# Mutating a minibinder against the COR domain of cyclic GMP-binding protein C

A tyrosine on a β-strand, with an arginine on one side and a hydrophobic patch on the other, marks this site on the COR domain of Dictyostelium discoideum cyclic GMP-binding protein C. An 80-residue minibinder meets it with two strands and a helix.

Target sequence: PSSFFTLEEALIEVKKKRIPPVMMWQEYINLANICNLKDSVQIQRATEFLHNIGSIVYFNDLNSSTVGKMVILDQQWIINCMSSLITSKLLINNCNGIVRQSDLELVWKAPTYPEHLHPALLSIMQAFEICRSLSPSDLVRPEEVNEKEVMGDRNLVPNLLSDNTNIVAQWDDFIDPDTILLNRQYHLPFLPEKFFGKLIIHLMNFTKVESCQKRAVIL

Starting binder: GPPPSLRFRVIVPDSSEDNKEYVAAKNKPGPDPKEVEKARAKRNKRKFKKQMAKIDKFLKKFRKKFLGDDPKKIKITDSI

Computed backbone of the complex, before any changes:
């Protein structure tokens, strides 16, 4: 329909002027109404069409965000957001794969990534399966735990986990001398770059994880 | 670098309530150290088998998604 392309053209004009290149859902609906897309079914169809052809990015079920549903006008912007997080090792000192809410201020800076968007951006990163929110009962590291920072502000970012050759040896120091470690090692012909990160994120929903490194996990 | 591998370690803490044979051997008057250690090892292998059976089932579904079923065998090594 021609109204879909009218909306696309209007969005391109907004993208040229806007930093960050994001529209909140109510503003997006208002623009769609101006483009003769007036009921929710038409708007949803137009949004899915524009998403599928690459003109916008939106996430159908970005629930529980106080920011609400947002429409991303620039795919590269969200790709750079992700890249900034997964390559932030030098910016986030001694994180060992754990990123706190306050650490995001170092990674995602205004005006491109303003602080009020950080919760929504985290939700998007979780939807991409590049990170996972941690509860206080997940992944215990006493020297990394601050009582106030434990209250739901930590995220596991597997790309930022330490290399496992040296730390596996050091981890044995945390275990009760009467405890026995039984090992299974899976030898792989290759390791897809994102395989272990996604595995750990899903595994934590399935069973308790005591510790993890880039290629090793203790249960 | 070295060939890639994934390592799963299972912590088996000592517990007097987890296994009848171990508890019985440990609590005998004048316990035999060899009998206690044999019962402890049997308990530890049983717990490891239970945990890794759950992980293996999970990994089969996840592995198929990323590595496929057929082109290469994944070699598995168990150790203590």

However plausible, the structures and binding effects described here are predictions, not measurements. Each mutant is compared with the template, the best design so far. Residues numbered up to 80 are the binder's; higher numbers are the target's.

## Thr77 to Asn

Problem: Thr77, in the second strand, pairs with the backbone of target Gln185 and hydrogen-bonds to His187. How would you describe the predicted impact of Asn on binding?

Solution: Probably negative. Asn keeps both bonds, so these contacts do not explain the result.

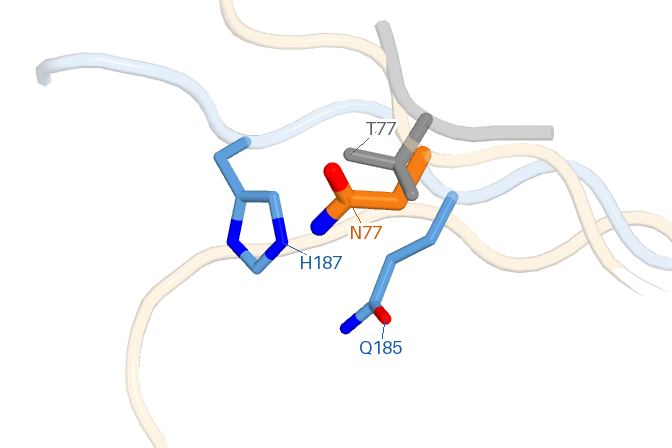
Thr77 (gray) to Asn (orange), with target Gln185 and His187 in blue. The close-ups each come from a single predicted structure, whose polar contacts are dashed; only those that persist from model to model count as bonds in the text.

## Phe8 to Leu

Problem: Phe8, in the first strand, pairs with Arg184 and rests against Tyr186 and Val217. Is Leu expected to increase affinity?

Solution: No; little change is expected. Leu keeps these contacts and adds Leu219, suggesting that the ring is dispensable.

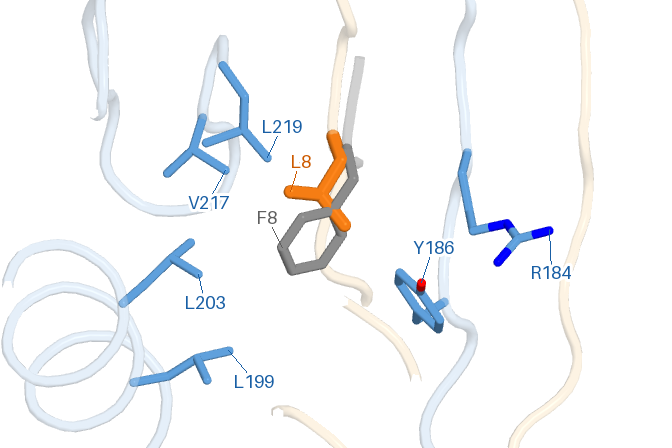
Phe8 to Leu, with target Tyr186, Val217 and Leu219.

## Phe8 to Val, Phe58 to Leu, Leu67 to Arg

Problem: Phe8 touches Tyr186 and Val217. On the helix, Phe58 covers Leu199, His202, Leu203 and Phe206, while Leu67 meets Phe190 and Pro192. Tighter or looser binding after these mutations?

Solution: Looser, as modelled. Val8 keeps its neighbors, but Leu58 loses Phe206 and Arg67 finds no lasting partner. Reduced hydrophobic cover may be responsible, though no mutation is isolated.

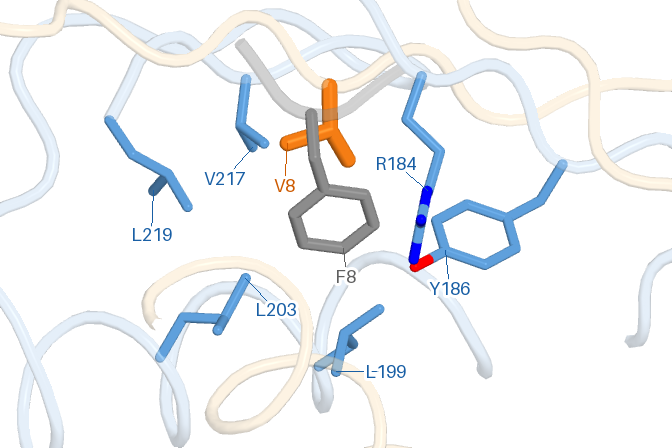
Phe8 to Val, with target Tyr186, Val217 and Leu219.

## Val10 to Ile

Problem: Val10, in the first strand, bonds backbone to backbone with Leu182. What impact is Ile predicted to have?

Solution: Negligible, most likely. Ile keeps the bond and leans on Leu182 and Leu219, but the extra packing apparently adds little.

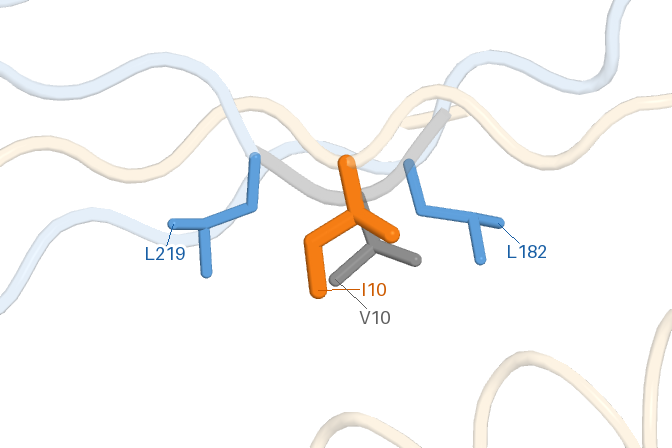
Val10 to Ile, with target Leu182 and Leu219.

## Asp56 to Trp

Problem: Asp56, on the helix, forms a salt bridge with Arg184 and a hydrogen bond with Tyr186. Is Trp expected to increase affinity?

Solution: No; a decrease is expected. Trp lies against Tyr186, which probably cannot repay the loss of both polar interactions.

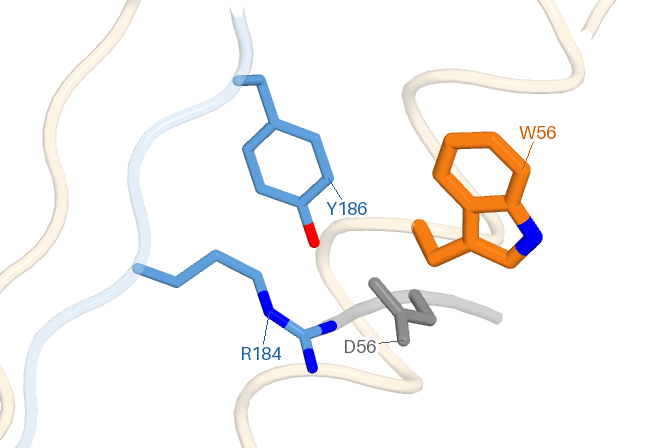
Asp56 to Trp, with target Arg184 and Tyr186.

## Asp56 to Trp, Leu67 to Met, Ser79 to Met

Problem: Asp56 holds Arg184 and Tyr186, Leu67 touches Phe190 and Pro192, and second-strand Ser79 pairs with Asn183. Tighter or looser binding after all three change?

Solution: Neither, really, in the prediction. The binder repositions: Trp56 has no stable contact, Met67 meets Leu191, Pro192 and Phe195, and Met79 reaches Leu188 and Phe190. The new packing may offset losing Asp56.

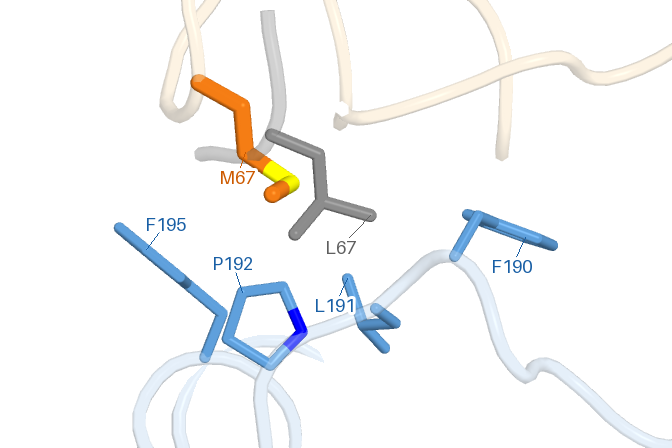
Leu67 to Met, with the old binder overlaid on the new pose, beside target Leu191, Pro192 and Phe195.

## Arg7 to Thr, Asp56 to Tyr, Phe66 to Met

Problem: First-strand Arg7 pairs with Arg215 and Val217, Asp56 holds Arg184 and Tyr186, and helical Phe66 touches Phe195 and Lys198. How would you describe the combined predicted impact?

Solution: Negative. Thr7 preserves the pairing, Met66 trades Lys198 for Pro192, and Tyr56 only grazes Tyr186. The missing salt bridge is a plausible cause, though the other mutations may contribute.

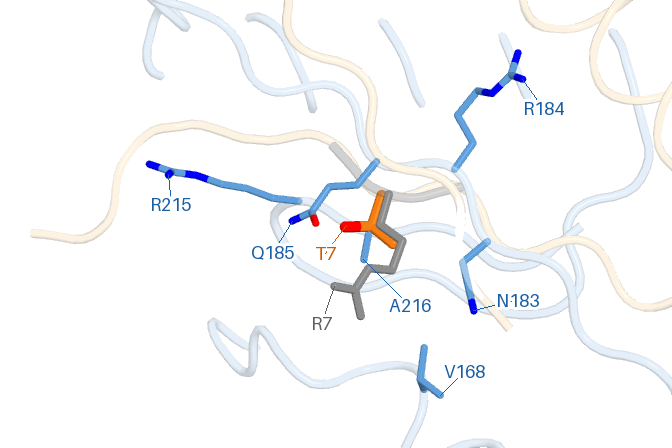
Arg7 to Thr, with target Arg215 and Ala216.

## Val10 to Glu

Problem: Val10 holds Leu182 through its backbone. Is a charged Glu expected to increase affinity?

Solution: No change is expected. The binder shifts but the bond survives. With Ile also tolerated, the backbone seems to matter most here.

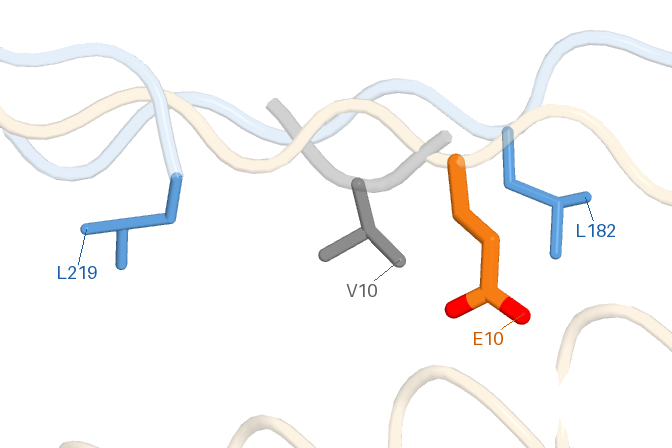
Val10 to Glu, with target Leu182 and Leu219.

## Phe62 to Trp

Problem: Helical Phe62 lies against Phe195, Lys198, Leu199 and His202. Tighter or looser binding with Trp?

Solution: Neither is predicted. Trp keeps all but Phe195, so the larger ring apparently finds nothing more to grip.

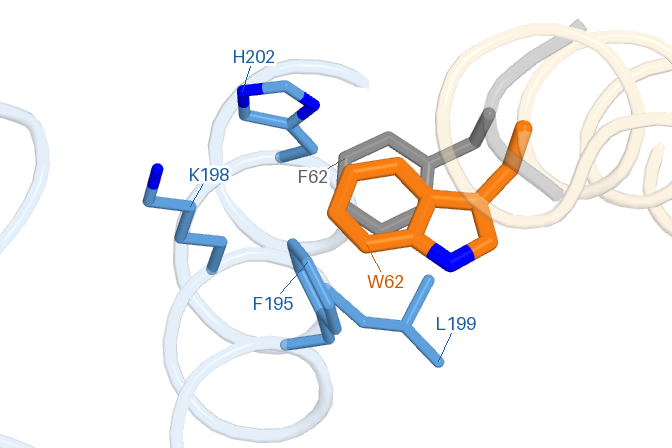
Phe62 to Trp, with target Phe195, Lys198, Leu199 and His202.

## Met52 to Phe

Problem: Met52, on the helix, touches Arg184 and Tyr186. What impact on binding would you predict for Phe?

Solution: Positive, as computed, and this mutant becomes the template. Phe52 rests on Arg184 and gives up Tyr186. A flat, rigid ring may suit the arginine better than flexible Met does.

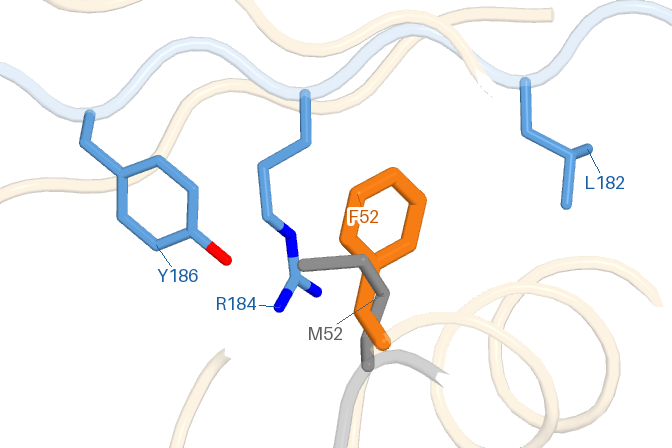
Met52 to Phe, with target Leu182, Arg184 and Tyr186.

## Phe8 to Lys

Problem: Phe8 still pairs with Arg184 and touches Tyr186 and Val217. Is Lys expected to increase affinity?

Solution: Yes, an increase is expected, and Lys8 joins the template. It keeps the backbone bond and lies against Leu219, while Ser5 now pairs with Arg215 and Val217, originally Arg7's partners. The gain may come from this reseating of the strand more than from the charge.

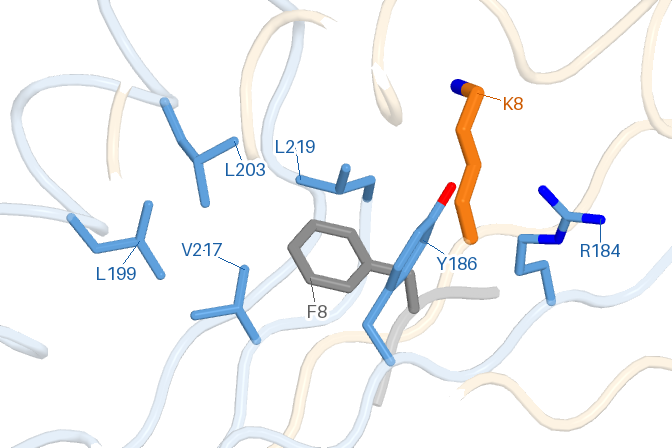
Phe8 to Lys, with target Arg184, Tyr186, Val217 and Leu219.

## Pro4 to Tyr

Problem: Pro4, in the opening loop, bonds to the Leu188 backbone and touches Leu188 and Phe196. Tighter or looser binding with Tyr?

Solution: Neither, as modelled. Tyr keeps these contacts, reaches Leu191 and hydrogen-bonds to Arg215. Why this brings no gain is unclear.

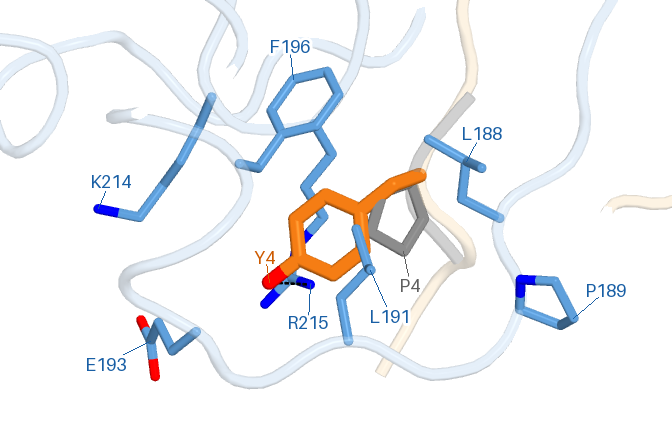
Pro4 to Tyr, with target Leu188, Leu191, Phe196 and Arg215.

## Gly1 to Asn, Leu6 to Val, Pro13 to His

Problem: Terminal Gly1 brushes Arg215. In the first strand, Leu6 sits against Tyr186, Leu203 and Leu219, and Pro13 skims Asp178 and Thr179. What is the predicted impact of changing all three?

Solution: Negligible, most likely. Asn1 stays peripheral, His13 leans on Asp178, and Val6 keeps Leu's partners, which probably leaves the core intact.

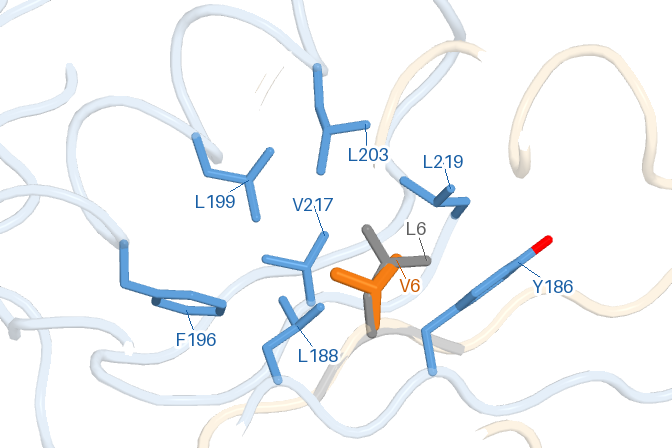
Leu6 to Val, with target Tyr186, Leu203 and Leu219.

## Lys8 to Thr

Problem: Lys8 pairs with Arg184 and touches Leu219. Is Thr expected to increase affinity?

Solution: No; similar affinity is expected, and Lys stays. Thr keeps both contacts and also leans on Arg184, suggesting that a positive charge is unnecessary.

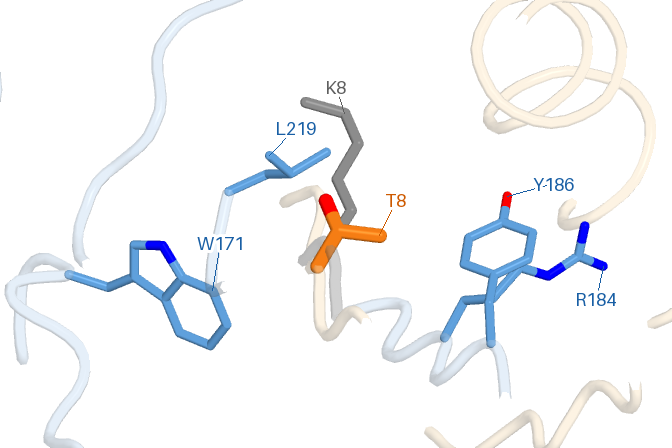
Lys8 to Thr, with target Arg184 and Leu219.

## Asp14 to Leu, Pro71 to Tyr, Ile74 to Val

Problem: Among these loop residues, Asp14 pairs with Asp178 and touches Thr179 and Ile180, Pro71 has no regular partner, and Ile74 meets Tyr186, Leu188 and Phe190. Tighter or looser binding after the mutations?

Solution: Slightly tighter, by prediction, and all three enter the template. Leu14 keeps Asp's contacts, Tyr71 stays free, and Val74 loses Phe190. Leu may suit nonpolar Ile180 better, but no single mutation can be credited.

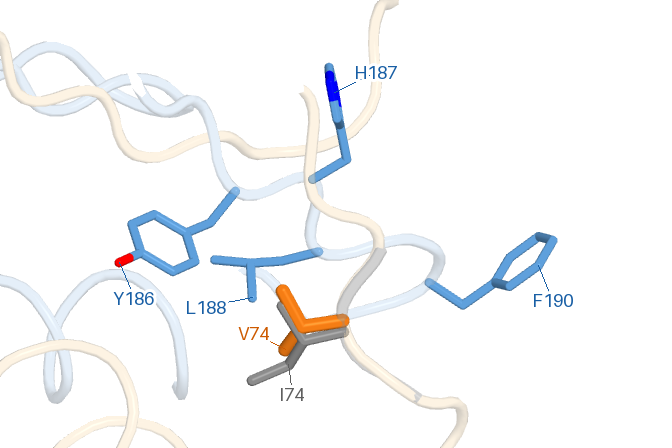
Ile74 to Val, with target Tyr186, Leu188 and Phe190.

## Ser5 to Ile

Problem: First-strand Ser5 pairs with Arg215 and Val217. How would you describe the predicted impact of Ile?

Solution: Negligible. Ile adds contact with His187 and keeps the backbone bonds, which are probably this position's main contribution.

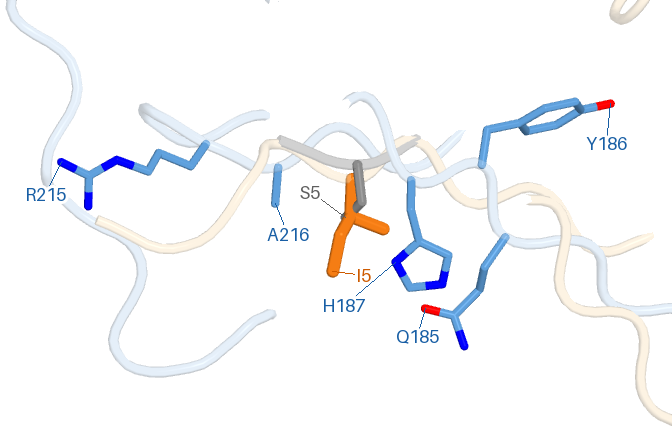
Ser5 to Ile, with target His187 and Arg215.

## Ser5 to Leu, Phe58 to Ser, Val74 to Ser

Problem: Ser5 pairs with Arg215 and Val217, Phe58 covers Leu199, His202, Leu203 and Phe206, and Val74 touches Tyr186 and Leu188. Are these mutations expected to increase affinity?

Solution: No; a decrease is expected. Leu5 adds Gln185 and His187. Ser58 hydrogen-bonds to His202 but abandons both leucines, and Ser74 hardly reaches the target. Lost hydrophobic packing is the likely cost, though the mutations are not separated.

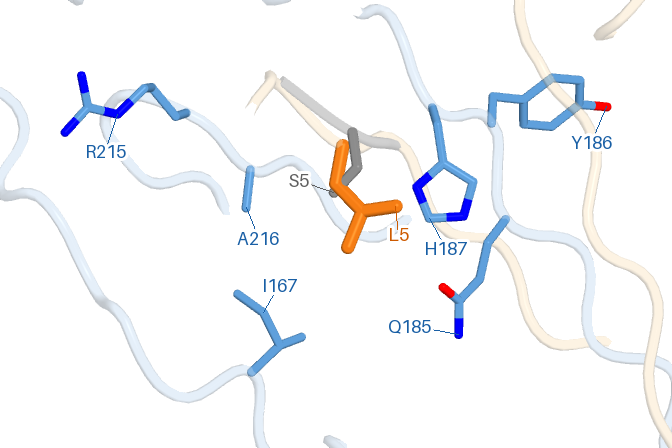
Ser5 to Leu, with target Gln185, His187 and Arg215.

## Pro2 to Trp

Problem: Pro2, in the opening loop, only brushes Arg215. Tighter or looser binding with Trp?

Solution: Neither, really, as computed. Trp makes the same glancing contact, so this position seems too peripheral to matter.

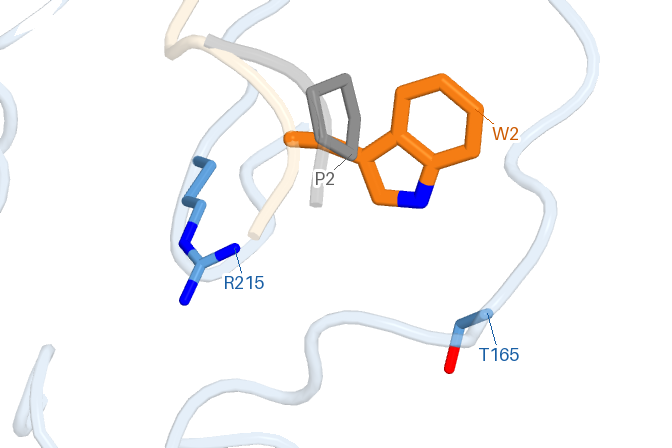
Pro2 to Trp, with target Thr165 and Arg215.

## Pro4 to Phe

Problem: Pro4 pairs with Leu188 and touches Leu188, Phe196 and Arg215. What impact is Phe predicted to have?

Solution: Negative. Phe reaches in among Phe196, Leu199, Ile200 and Val217, and its backbone bond moves to Tyr186. Leu6 loses its own bond there, along with Leu203 and Leu219. Tyr kept the Leu188 pairing and was tolerated, so strand slippage is a likelier cause than size alone.

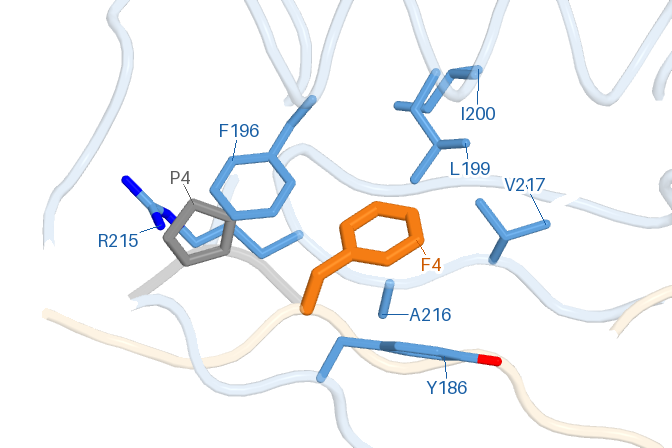
Pro4 to Phe, with target Tyr186, Phe196, Leu199 and Ile200.

## The resulting design

The best design carries Met52 to Phe, Phe8 to Lys, Asp14 to Leu, Pro71 to Tyr and Ile74 to Val. Its predicted binding is far better than the starting binder's.

Final sequence: GPPPSLRKRVIVPLSSEDNKEYVAAKNKPGPDPKEVEKARAKRNKRKFKKQFAKIDKFLKKFRKKFLGDDYKKVKITDSI

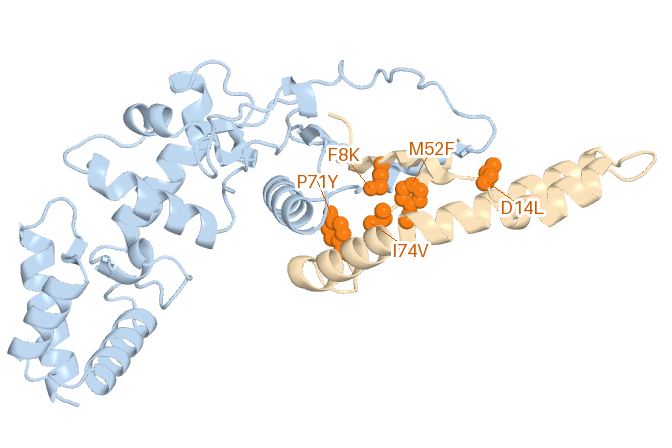
The final complex, with the target pale blue, the binder pale orange and the mutated side chains as orange spheres.

## What this target wants

The predictions favor a binder whose strands pair with the target's backbone around Arg184 and Tyr186. Binder positions 5 and 10 work mainly through the backbone and tolerate varied side chains. Position 8 does better with Lys than Phe, and Thr serves about as well as Lys.

On the binder's helix, they favor Phe52 against Arg184, and Asp56 bonded to both Arg184 and Tyr186. Hydrophobic side chains at 58, 62, 66 and 67 cover the target from Leu191 to Phe206, while aliphatic ones at 6 and 74 flank Tyr186.

The changes to avoid, by these predictions, are an uncompensated loss of the Asp56 salt bridge, a residue at 4 that pulls the strand out of register, and probably Asn at 77. Polar replacements at 58, 67 and 74 also look unfavorable, though they appear only in combination. Extra bulk at 2, 10 or 62 brings no predicted gain.